Mutations in a minibinder against a cyanobacterial DUF4177 domain-containing protein

Target sequence: MSTKYRSVVYAWKGRGWTQEIKWLRIEGEERPEWKDQLWVNFLTHMAQEKWELVSTAPLGGGEGSVYGIVAYFRQ

Starting binder, 80 residues: DKMRAEIKRLLKGISDEDLDIFVEFIKKEDLEDAEVISANEFNIDGHLVFNVTLRKDKKIYVVEYDAATKKAIILAEIDQ

Computed backbone of the complex, before any changes:
Amino acid sequence: MSTKYRSVVYAWKGRGWTQEIKWLRIEGEERPEWKDQLWVNFLTHMAQEKWELVSTAPLGGGEGSVYGIVAYFRQ
Amino acid sequence: DKMRAEIKRLLKGISDEDLDIFVEFIKKEDLEDAEVISANEFNIDGHLVFNVTLRKDKKIYVVEYDAATKKAIILAEIDQ
């Protein structure tokens, strides 16, 4: 039985580590219920569902721009 | 092909078999002429997962390939 994994991509509105979610997708599917919520609220939800955050990468547009995060979770 | 070579250069851990599958998906999505912005590889408990960020026609695409399942998907599509 293999470990389950899940890819999440979100873009932030605003700045910093408490940024509000502009949009969020799980496995490519947009989840509009997370719009305008804090990223930490999503992380809390994932933890309640037993998903562990294991890796992130910046969501960039080149030229040093960063719009959000690509995040990987395991269960 | 230019896309294959660029991804191979950036994702040194990808096998030729996996690279061929990933590139074929990118071609099917009509993204083979996109600019490669970045690439990442991850090992999640033995699962090798790769992604690339592509730019085409003022859009950004995040495309993922999971070497354990041999499947690719578009994770995000973003207007610039």
């Amino acid at each position: 039985m293999s470990t389950k994994y899940r890819s999440v991509v979100y873009a932030w509105k605003g700045r910093g580590w408490t940024q509000e979610i502009k949009w969020l997708r799980i496995e490519g599917e947009e989840r509009p219920e997370w719009k305008d919520q804090l990223w930490v609220n999503f992380l809390t939800h994932m933890a309640q569902e037993k998903w562990e955050l294991v890796s992130t990468a910046p969501l960039g547009g080149g030229e040093g721009s960063v719009y959000g995060i690509v995040a990987y979770f395991r269960q | 092909d230019k896309m294959r070579a660029e991804i191979k250069r950036l994702l040194k851990g990808i096998s030729d078999e996996d690279l061929d599958i990933f590139v074929e998906f990118i071609k099917k999505e009509d993204l083979e002429d996109a600019e490669v912005i970045s690439a990442n590889e991850f090992n999640i408990d033995g699962h090798l997962v790769f992604n690339v960020t592509l730019r085409k026609d003022k859009k950004i695409y995040v495309v993922e390939y999971d070497a354990a399942t041999k499947k690719a998907i578009i994770l995000a599509e973003i207007d610039q």

The site on the DUF4177 domain-containing protein lay mostly on β-strands. Target Tyr5 and Tyr72 formed an aromatic patch beside Ser7, while Val9, Trp23 and Leu59 offered nonpolar surface leading toward Gly60, Gly61 and Gly62. The site also included target Ser55 and Thr56, the N-terminal Ser2 and Thr3, and the charged Glu27 and Arg74. The binder faced it with four strands. All binding effects described here were estimated from computed structures, and none has been tested by experiment.

Each variant was made from the current lead, initially the starting binder, and compared with it. Mutations always refer to the binder.

1. I37L/E64H/A76V was predicted to be damaging. In the starting binder, Glu64 on strand 3 hydrogen-bonded to target Tyr5, Ser7 and Tyr72, Ile37 lay against target Gly62, and Ala76 met target Val9 and Trp23. The variant could not be placed reliably on the target. Histidine may have been a poor substitute for a carboxylate among those hydroxyls, but its effect could not be separated from the other changes.

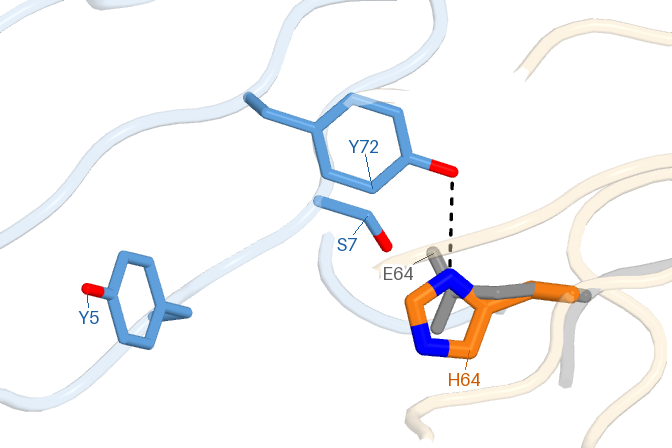
E64H beside target Tyr5, Ser7 and Tyr72, with the old side chain in gray, the new one in orange and target residues in blue. The close-ups each come from a single predicted structure, whose polar contacts are dashed; the discussion ignores those that don't recur across predictions.

2. N51L/A76W was expected to hurt binding. Binder Asn51 on strand 2 had made a hydrogen bond to target Tyr72 that a leucine side chain cannot form. On strand 4, tryptophan may have been too large for the place alanine occupied against target Val9 and Trp23. With no dependable model of the complex, either explanation remained possible.

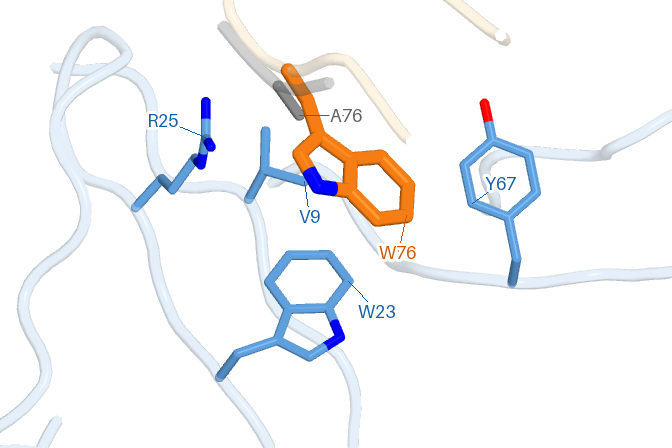
A76W with target Val9, Trp23, Arg25 and Tyr67.

3. V49I was predicted to be tolerated, with no clear gain, and was not kept. Binder Val49 on strand 2 touched target Tyr5 and Tyr72, whereas isoleucine touched only Tyr72. The position apparently had room for a slightly larger nonpolar side chain but drew no benefit from it.

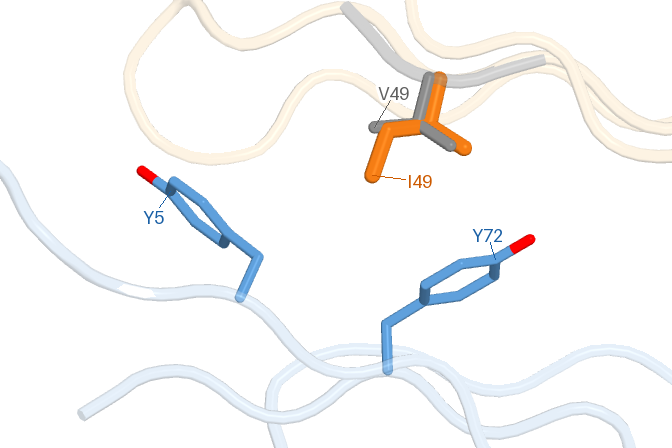
V49I beside target Tyr5 and Tyr72.

4. A68E was predicted to be advantageous, and the variant became the current lead. Neither alanine nor glutamate at this loop position made a persistent contact with the target in this comparison. Elsewhere, binder Asp45 settled against target Thr3, and binder Ile60 against target Gly61. The benefit may have been indirect, since contacts at the mutated position did not explain it.

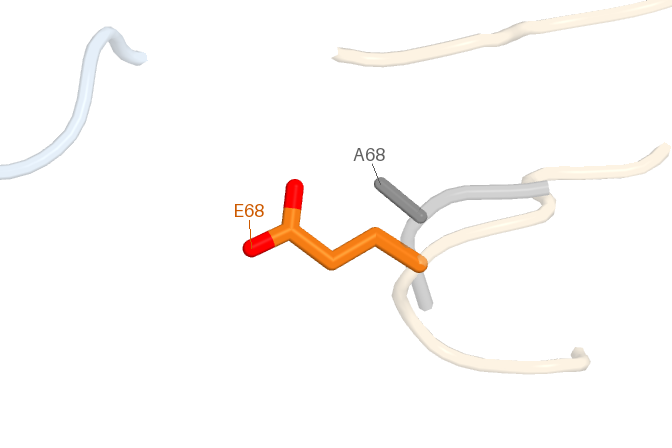
A68E, with no target residue near enough to be drawn.

5. For R55V/Q80R, the predicted effect was neutral, and the current lead stood. Binder Arg55 and Gln80 had both hydrogen-bonded to the backbone of target Gly61, and Gln80 also to target Tyr67. Their replacements only grazed those partners. New packing of binder Ile37 against target Gly61 and binder Ile60 against target Tyr67 may have offset the losses.

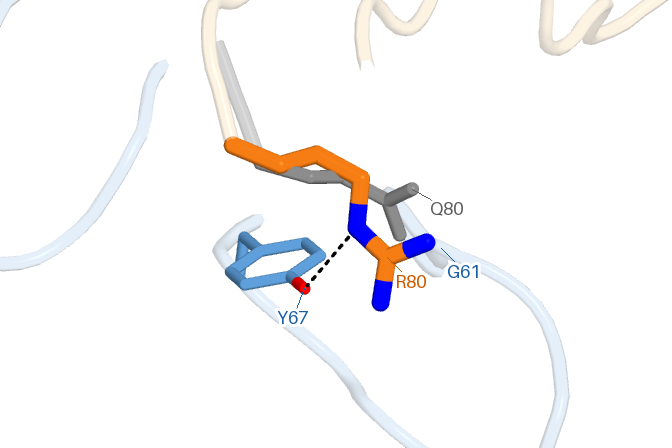
Q80R with target Gly61 and Tyr67.

6. V49E was expected to hurt severely. Valine had rested against target Tyr5 and Tyr72, and with glutamate there the binder found no convincing placement. Taken with the tolerated isoleucine, this suggested that the position needed a nonpolar side chain, probably because covering a charge with aromatic rings deprives it of water.

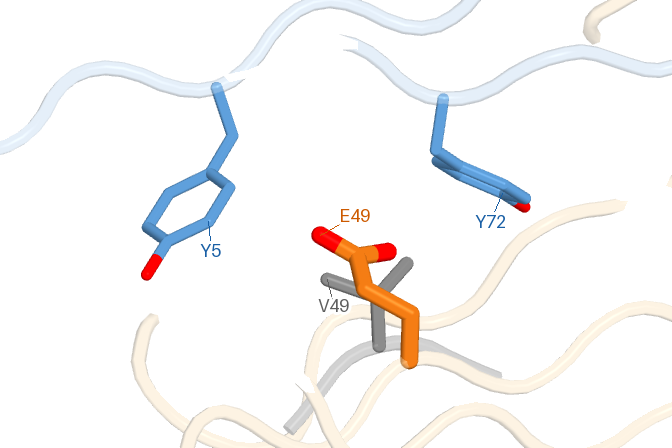
V49E beside target Tyr5 and Tyr72.

7. L75V was predicted to be damaging. From strand 4, binder Leu75 reached target Ser7, Val9 and Glu27, while the shorter valine reached only Val9. Binder Asp45 also lost its packing against target Thr3. Since leucine and valine are both nonpolar, reach and shape seemed to matter here.

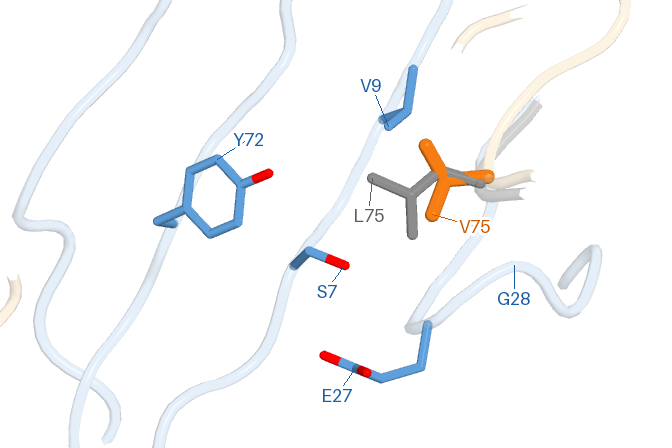
L75V with target Ser7, Val9, Glu27, Gly28 and Tyr72.

8. N40I/A76Q was predicted to be highly damaging. Binder Asn40 on strand 1 had only brushed target Ala57, while binder Ala76 faced the nonpolar surface around target Trp23. No trustworthy bound arrangement emerged. A longer, polar glutamine may have fitted that surface poorly, although the isoleucine could also have been responsible.

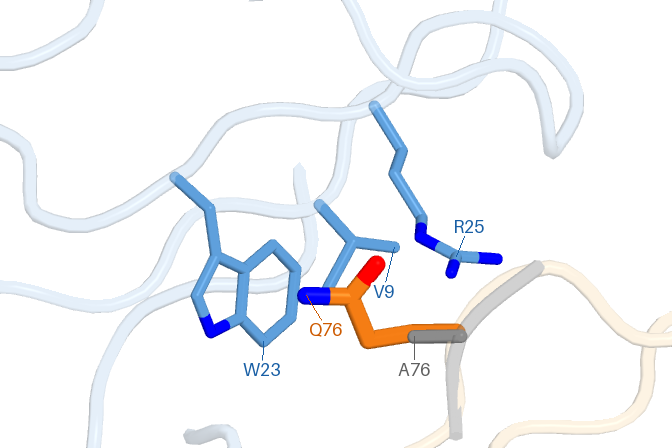
A76Q, with the variant laid onto the earlier design's pose, beside target Val9, Trp23 and Arg25.

9. N51V/L75R was expected to hurt badly. It removed the binder amide that bonded to target Tyr72 and put a charge where leucine had covered target Val9. Arginine might in principle have paired with target Glu27, but the modeled complex was too uncertain to show this or to tell which mutation cost more.

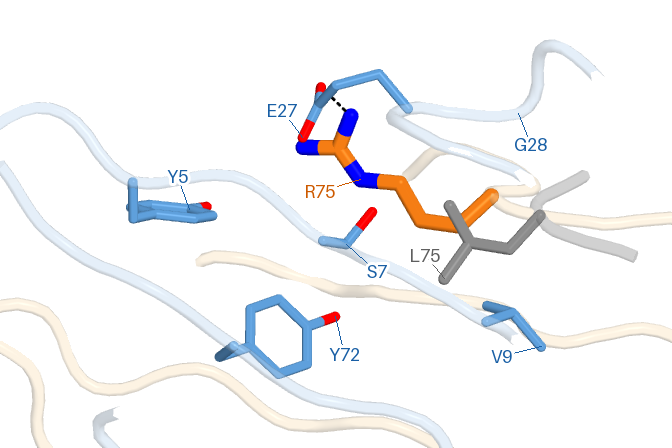
L75R among target Tyr5, Ser7, Val9, Glu27, Gly28 and Tyr72.

10. With L75E, the predicted damage was large. Leucine's packing against target Ser7, Val9 and Glu27 gave way to an ill-defined complex. A carboxylate would probably be both poorly solvated against Val9 and repelled by Glu27. Together with L75V, this pointed to a need for a nonpolar side chain of leucine's length.

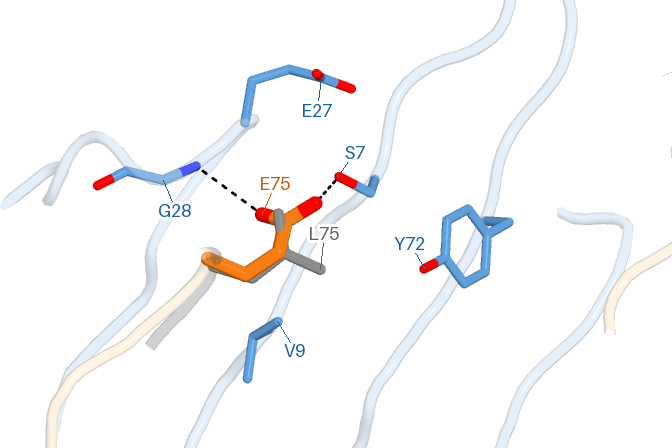
L75E with target Ser7, Val9, Glu27, Gly28 and Tyr72.

11. D45N/D66L/I73V was predicted to be severely damaging. Binder Asp45 had formed a salt bridge with target Arg74 and a hydrogen bond with target Thr3. Binder Asp66 had bonded to target Tyr5, and binder Ile73 had leaned on target Glu27. The variant's position on the target was unresolved. Loss of the aspartates' polar interactions was a plausible cause, but no mutation could be singled out.

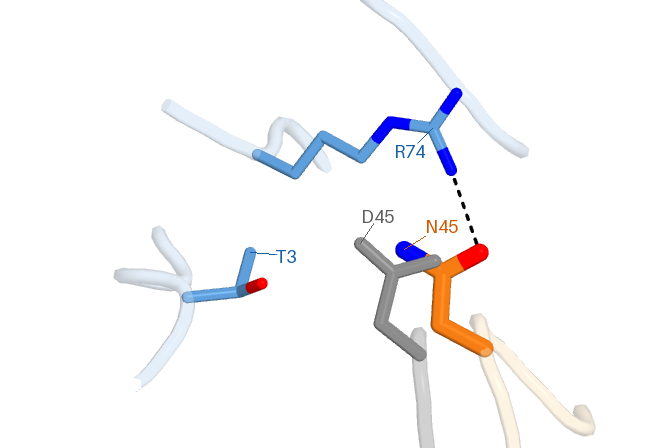
D45N beside target Thr3 and Arg74.

12. D16P/V49I/E64H was expected to hurt. Binder His64 kept the hydrogen bond to target Tyr72 but lost those to Tyr5 and Ser7. Binder Ile49 and Asp66 were also out of contact with target Tyr5, and position 16, in helix 2, had no lasting target contact before or after. Because V49I alone had been tolerated, suspicion fell on the thinner hydrogen-bond network, though proline may also have disturbed the helix.

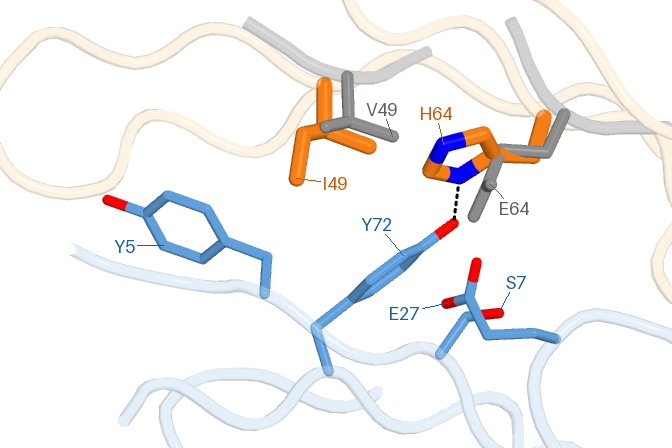
E64H and V49I with target Tyr5, Ser7, Glu27 and Tyr72.

13. I73K was expected to help and joined A68E in the current lead. Isoleucine on strand 4 had merely rested against target Glu27, whereas lysine formed a salt bridge with it, the likely source of the gain. Binder Ile37 also gained packing against target Gly61 and Gly62, and binder Phe42 against target Ala57, although binder Glu64 lost its bond to target Ser7.

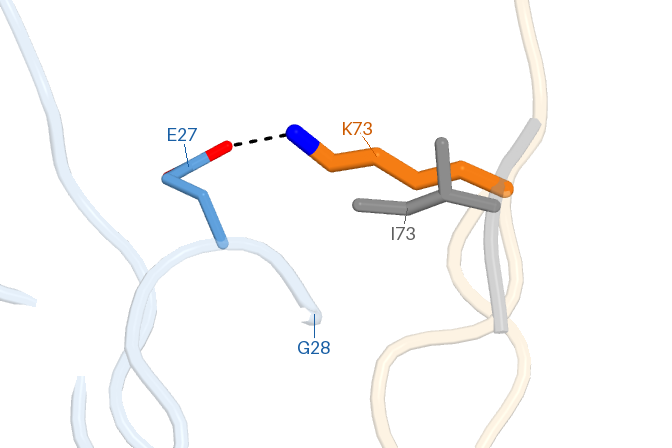
I73K beside target Glu27 and Gly28.

14. H47R/T53I, both on strand 2, was predicted to be advantageous and was carried forward. Binder Arg47 retained histidine's packing against target Tyr5 and added a hydrogen bond to the backbone of target Thr3. Binder Thr53 had scarcely reached target Gly60, while isoleucine made nonpolar contact with target Leu59. Elsewhere, binder Val62 met target Val9 and binder Glu64 regained target Ser7, but binder Arg55 lost a salt bridge with target Glu63. Either mutation, or both, could have supplied the benefit.

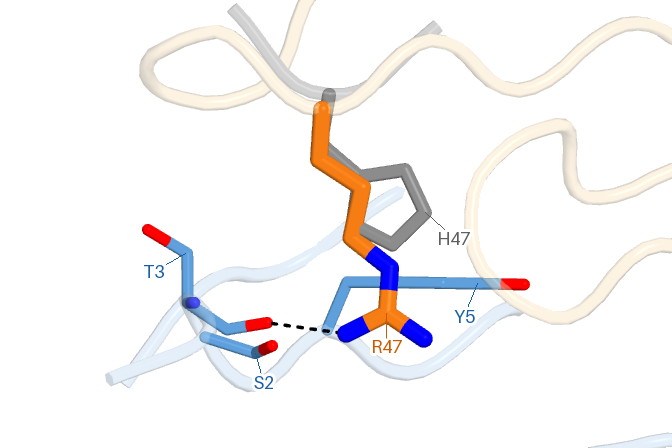
H47R with target Ser2, Thr3 and Tyr5.

15. K2R was predicted to be tolerated without improvement, so the current lead was unchanged. The exchange preserved a positive charge in helix 1, where neither side chain consistently touched the target.

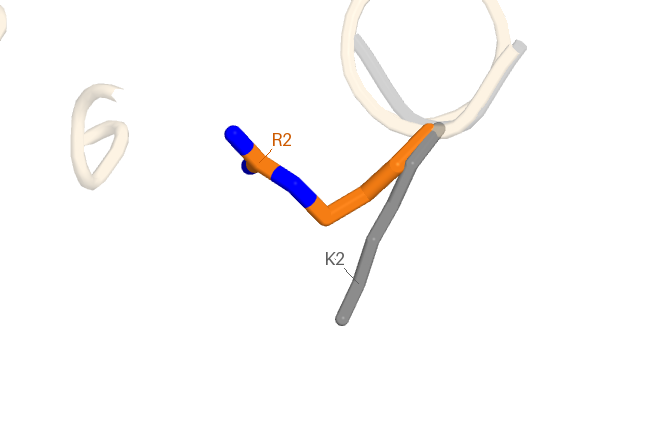
K2R, with no target residue near enough to be drawn.

16. E24A/I37A/N40K was expected to help, and all three mutations were kept. Binder Asn40 had by now come to rest against target Ala57; lysine instead hydrogen-bonded to target Ser55 and the backbone of Thr56. Binder Ala37 stayed against target Gly61 but gave up Gly62, and position 24 in helix 2 made no stable contact either way. The lysine's bonds offered the most visible explanation, but N40K was never tested alone.

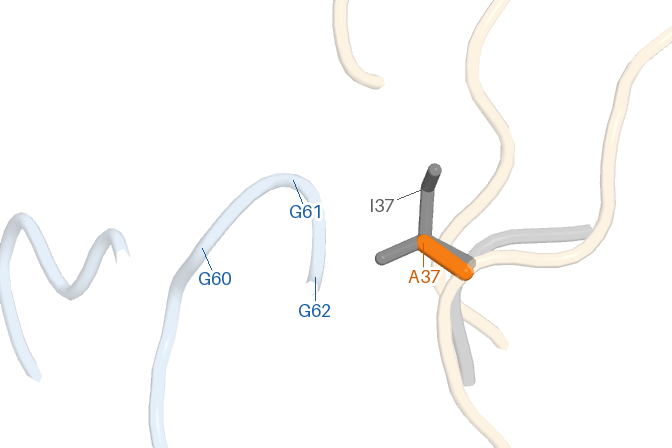
I37A beside target Gly60, Gly61 and Gly62.

17. V62L was predicted to be strongly damaging. Binder Val62 on strand 3 touched only target Val9, and leucine extended to target Leu59 and Val70 as well. However, binder Lys40 lost its bonds to target Ser55 and Thr56, binder Phe42 lost Thr56, and both now lay against target Ala57. The extra bulk may have shifted the binder's sheet, so that added local packing came at the expense of the fit along strand 1.

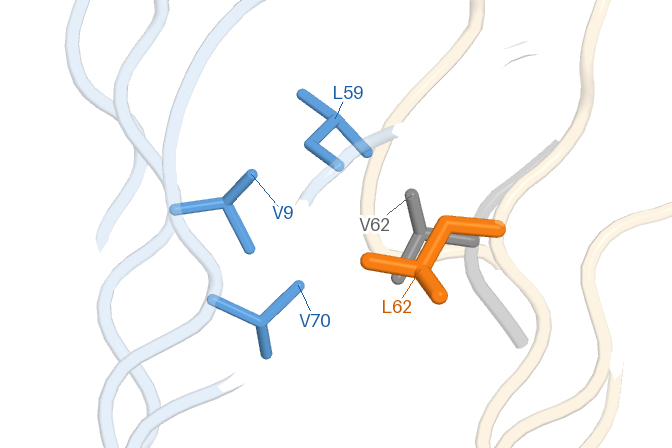
V62L with target Val9, Leu59 and Val70.

18. D66S/E68H was expected to hurt greatly. Binder Ser66 preserved aspartate's hydrogen bond to target Tyr5 but not its packing. Binder Glu68, which in the current lead bonded to target Ser2, gave way to a histidine lying against Tyr5. Binder Lys40 also lost its bond to target Ser55, and binder Asp45 and Glu64 lost packing against target Thr3 and Tyr5, respectively. One or both of the replaced acids may have helped seat the binder at the target's N-terminus.

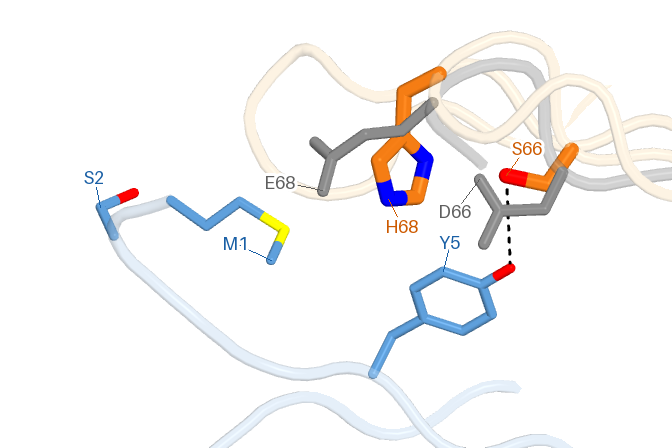
D66S and E68H with target Met1, Ser2 and Tyr5.

19. D66W was predicted to be damaging. Tryptophan packed against target Tyr5 and Tyr72 but lacked aspartate's hydrogen bond to Tyr5, which bonded to binder Asp45 instead. Binder Lys40 lost its bonds to target Ser55 and Thr56, and binder Ile44 left target Val54. As with V62L, a larger side chain on strand 3 seemed to unsettle strand 1.

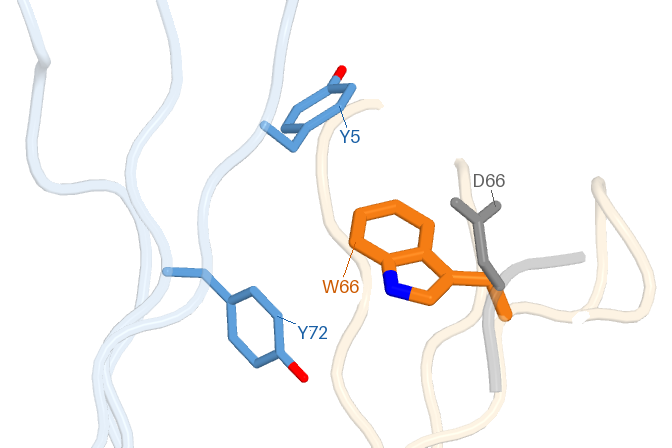
D66W beside target Tyr5 and Tyr72.

The best design was variant 16, which carried E24A/I37A/N40K/H47R/T53I/A68E/I73K. It was predicted to be far better than the starting binder, and its interface was modeled with confidence.

Final sequence: DKMRAEIKRLLKGISDEDLDIFVAFIKKEDLEDAEVASAKEFNIDGRLVFNVILRKDKKIYVVEYDAETKKAKILAEIDQ

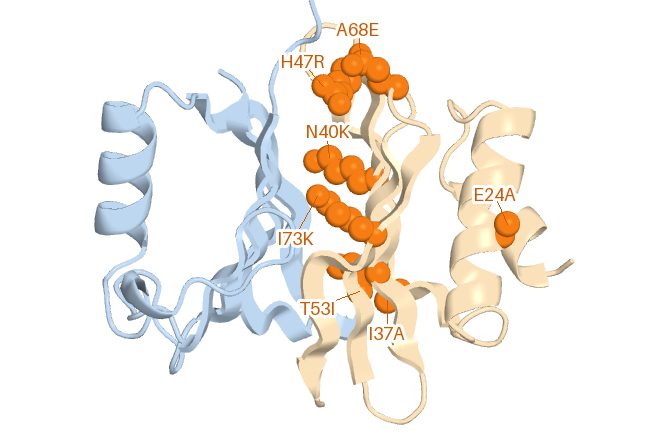
The final complex, with the target in pale blue, the binder in pale orange and side chains that differ from the start as orange spheres.

The predictions favored a binder that surrounded target Tyr5 and Tyr72 with both nonpolar packing and hydrogen bonds. Binder Phe42, Ile44 and Val49 supplied packing, with isoleucine acceptable at 49, while Asn51, Glu64 and Asp66 supplied polar partners. Across target Val9, Trp23 and Leu59, the favored binder residues were nonpolar and apparently matched to the available space: Ile53, Val62, Leu75, Ala76 and Ile78. Support for Asn51, Glu64 and Ala76 came only from combined mutations, and Phe42, Ile44 and Ile78 were never varied.

Around this center, the predictions favored complementary charges and long polar side chains. The clearest case was binder Lys73 opposite target Glu27. The best design also paired binder Asp45 with target Arg74, binder Glu68 with target Ser2, binder Arg47 with the backbone of target Thr3, and binder Lys40 with target Ser55 and Thr56. The predictions argued against glutamate at binder positions 49 and 75, a shorter side chain at 75, and extra bulk at 62 or 66, even where that bulk added contacts of its own.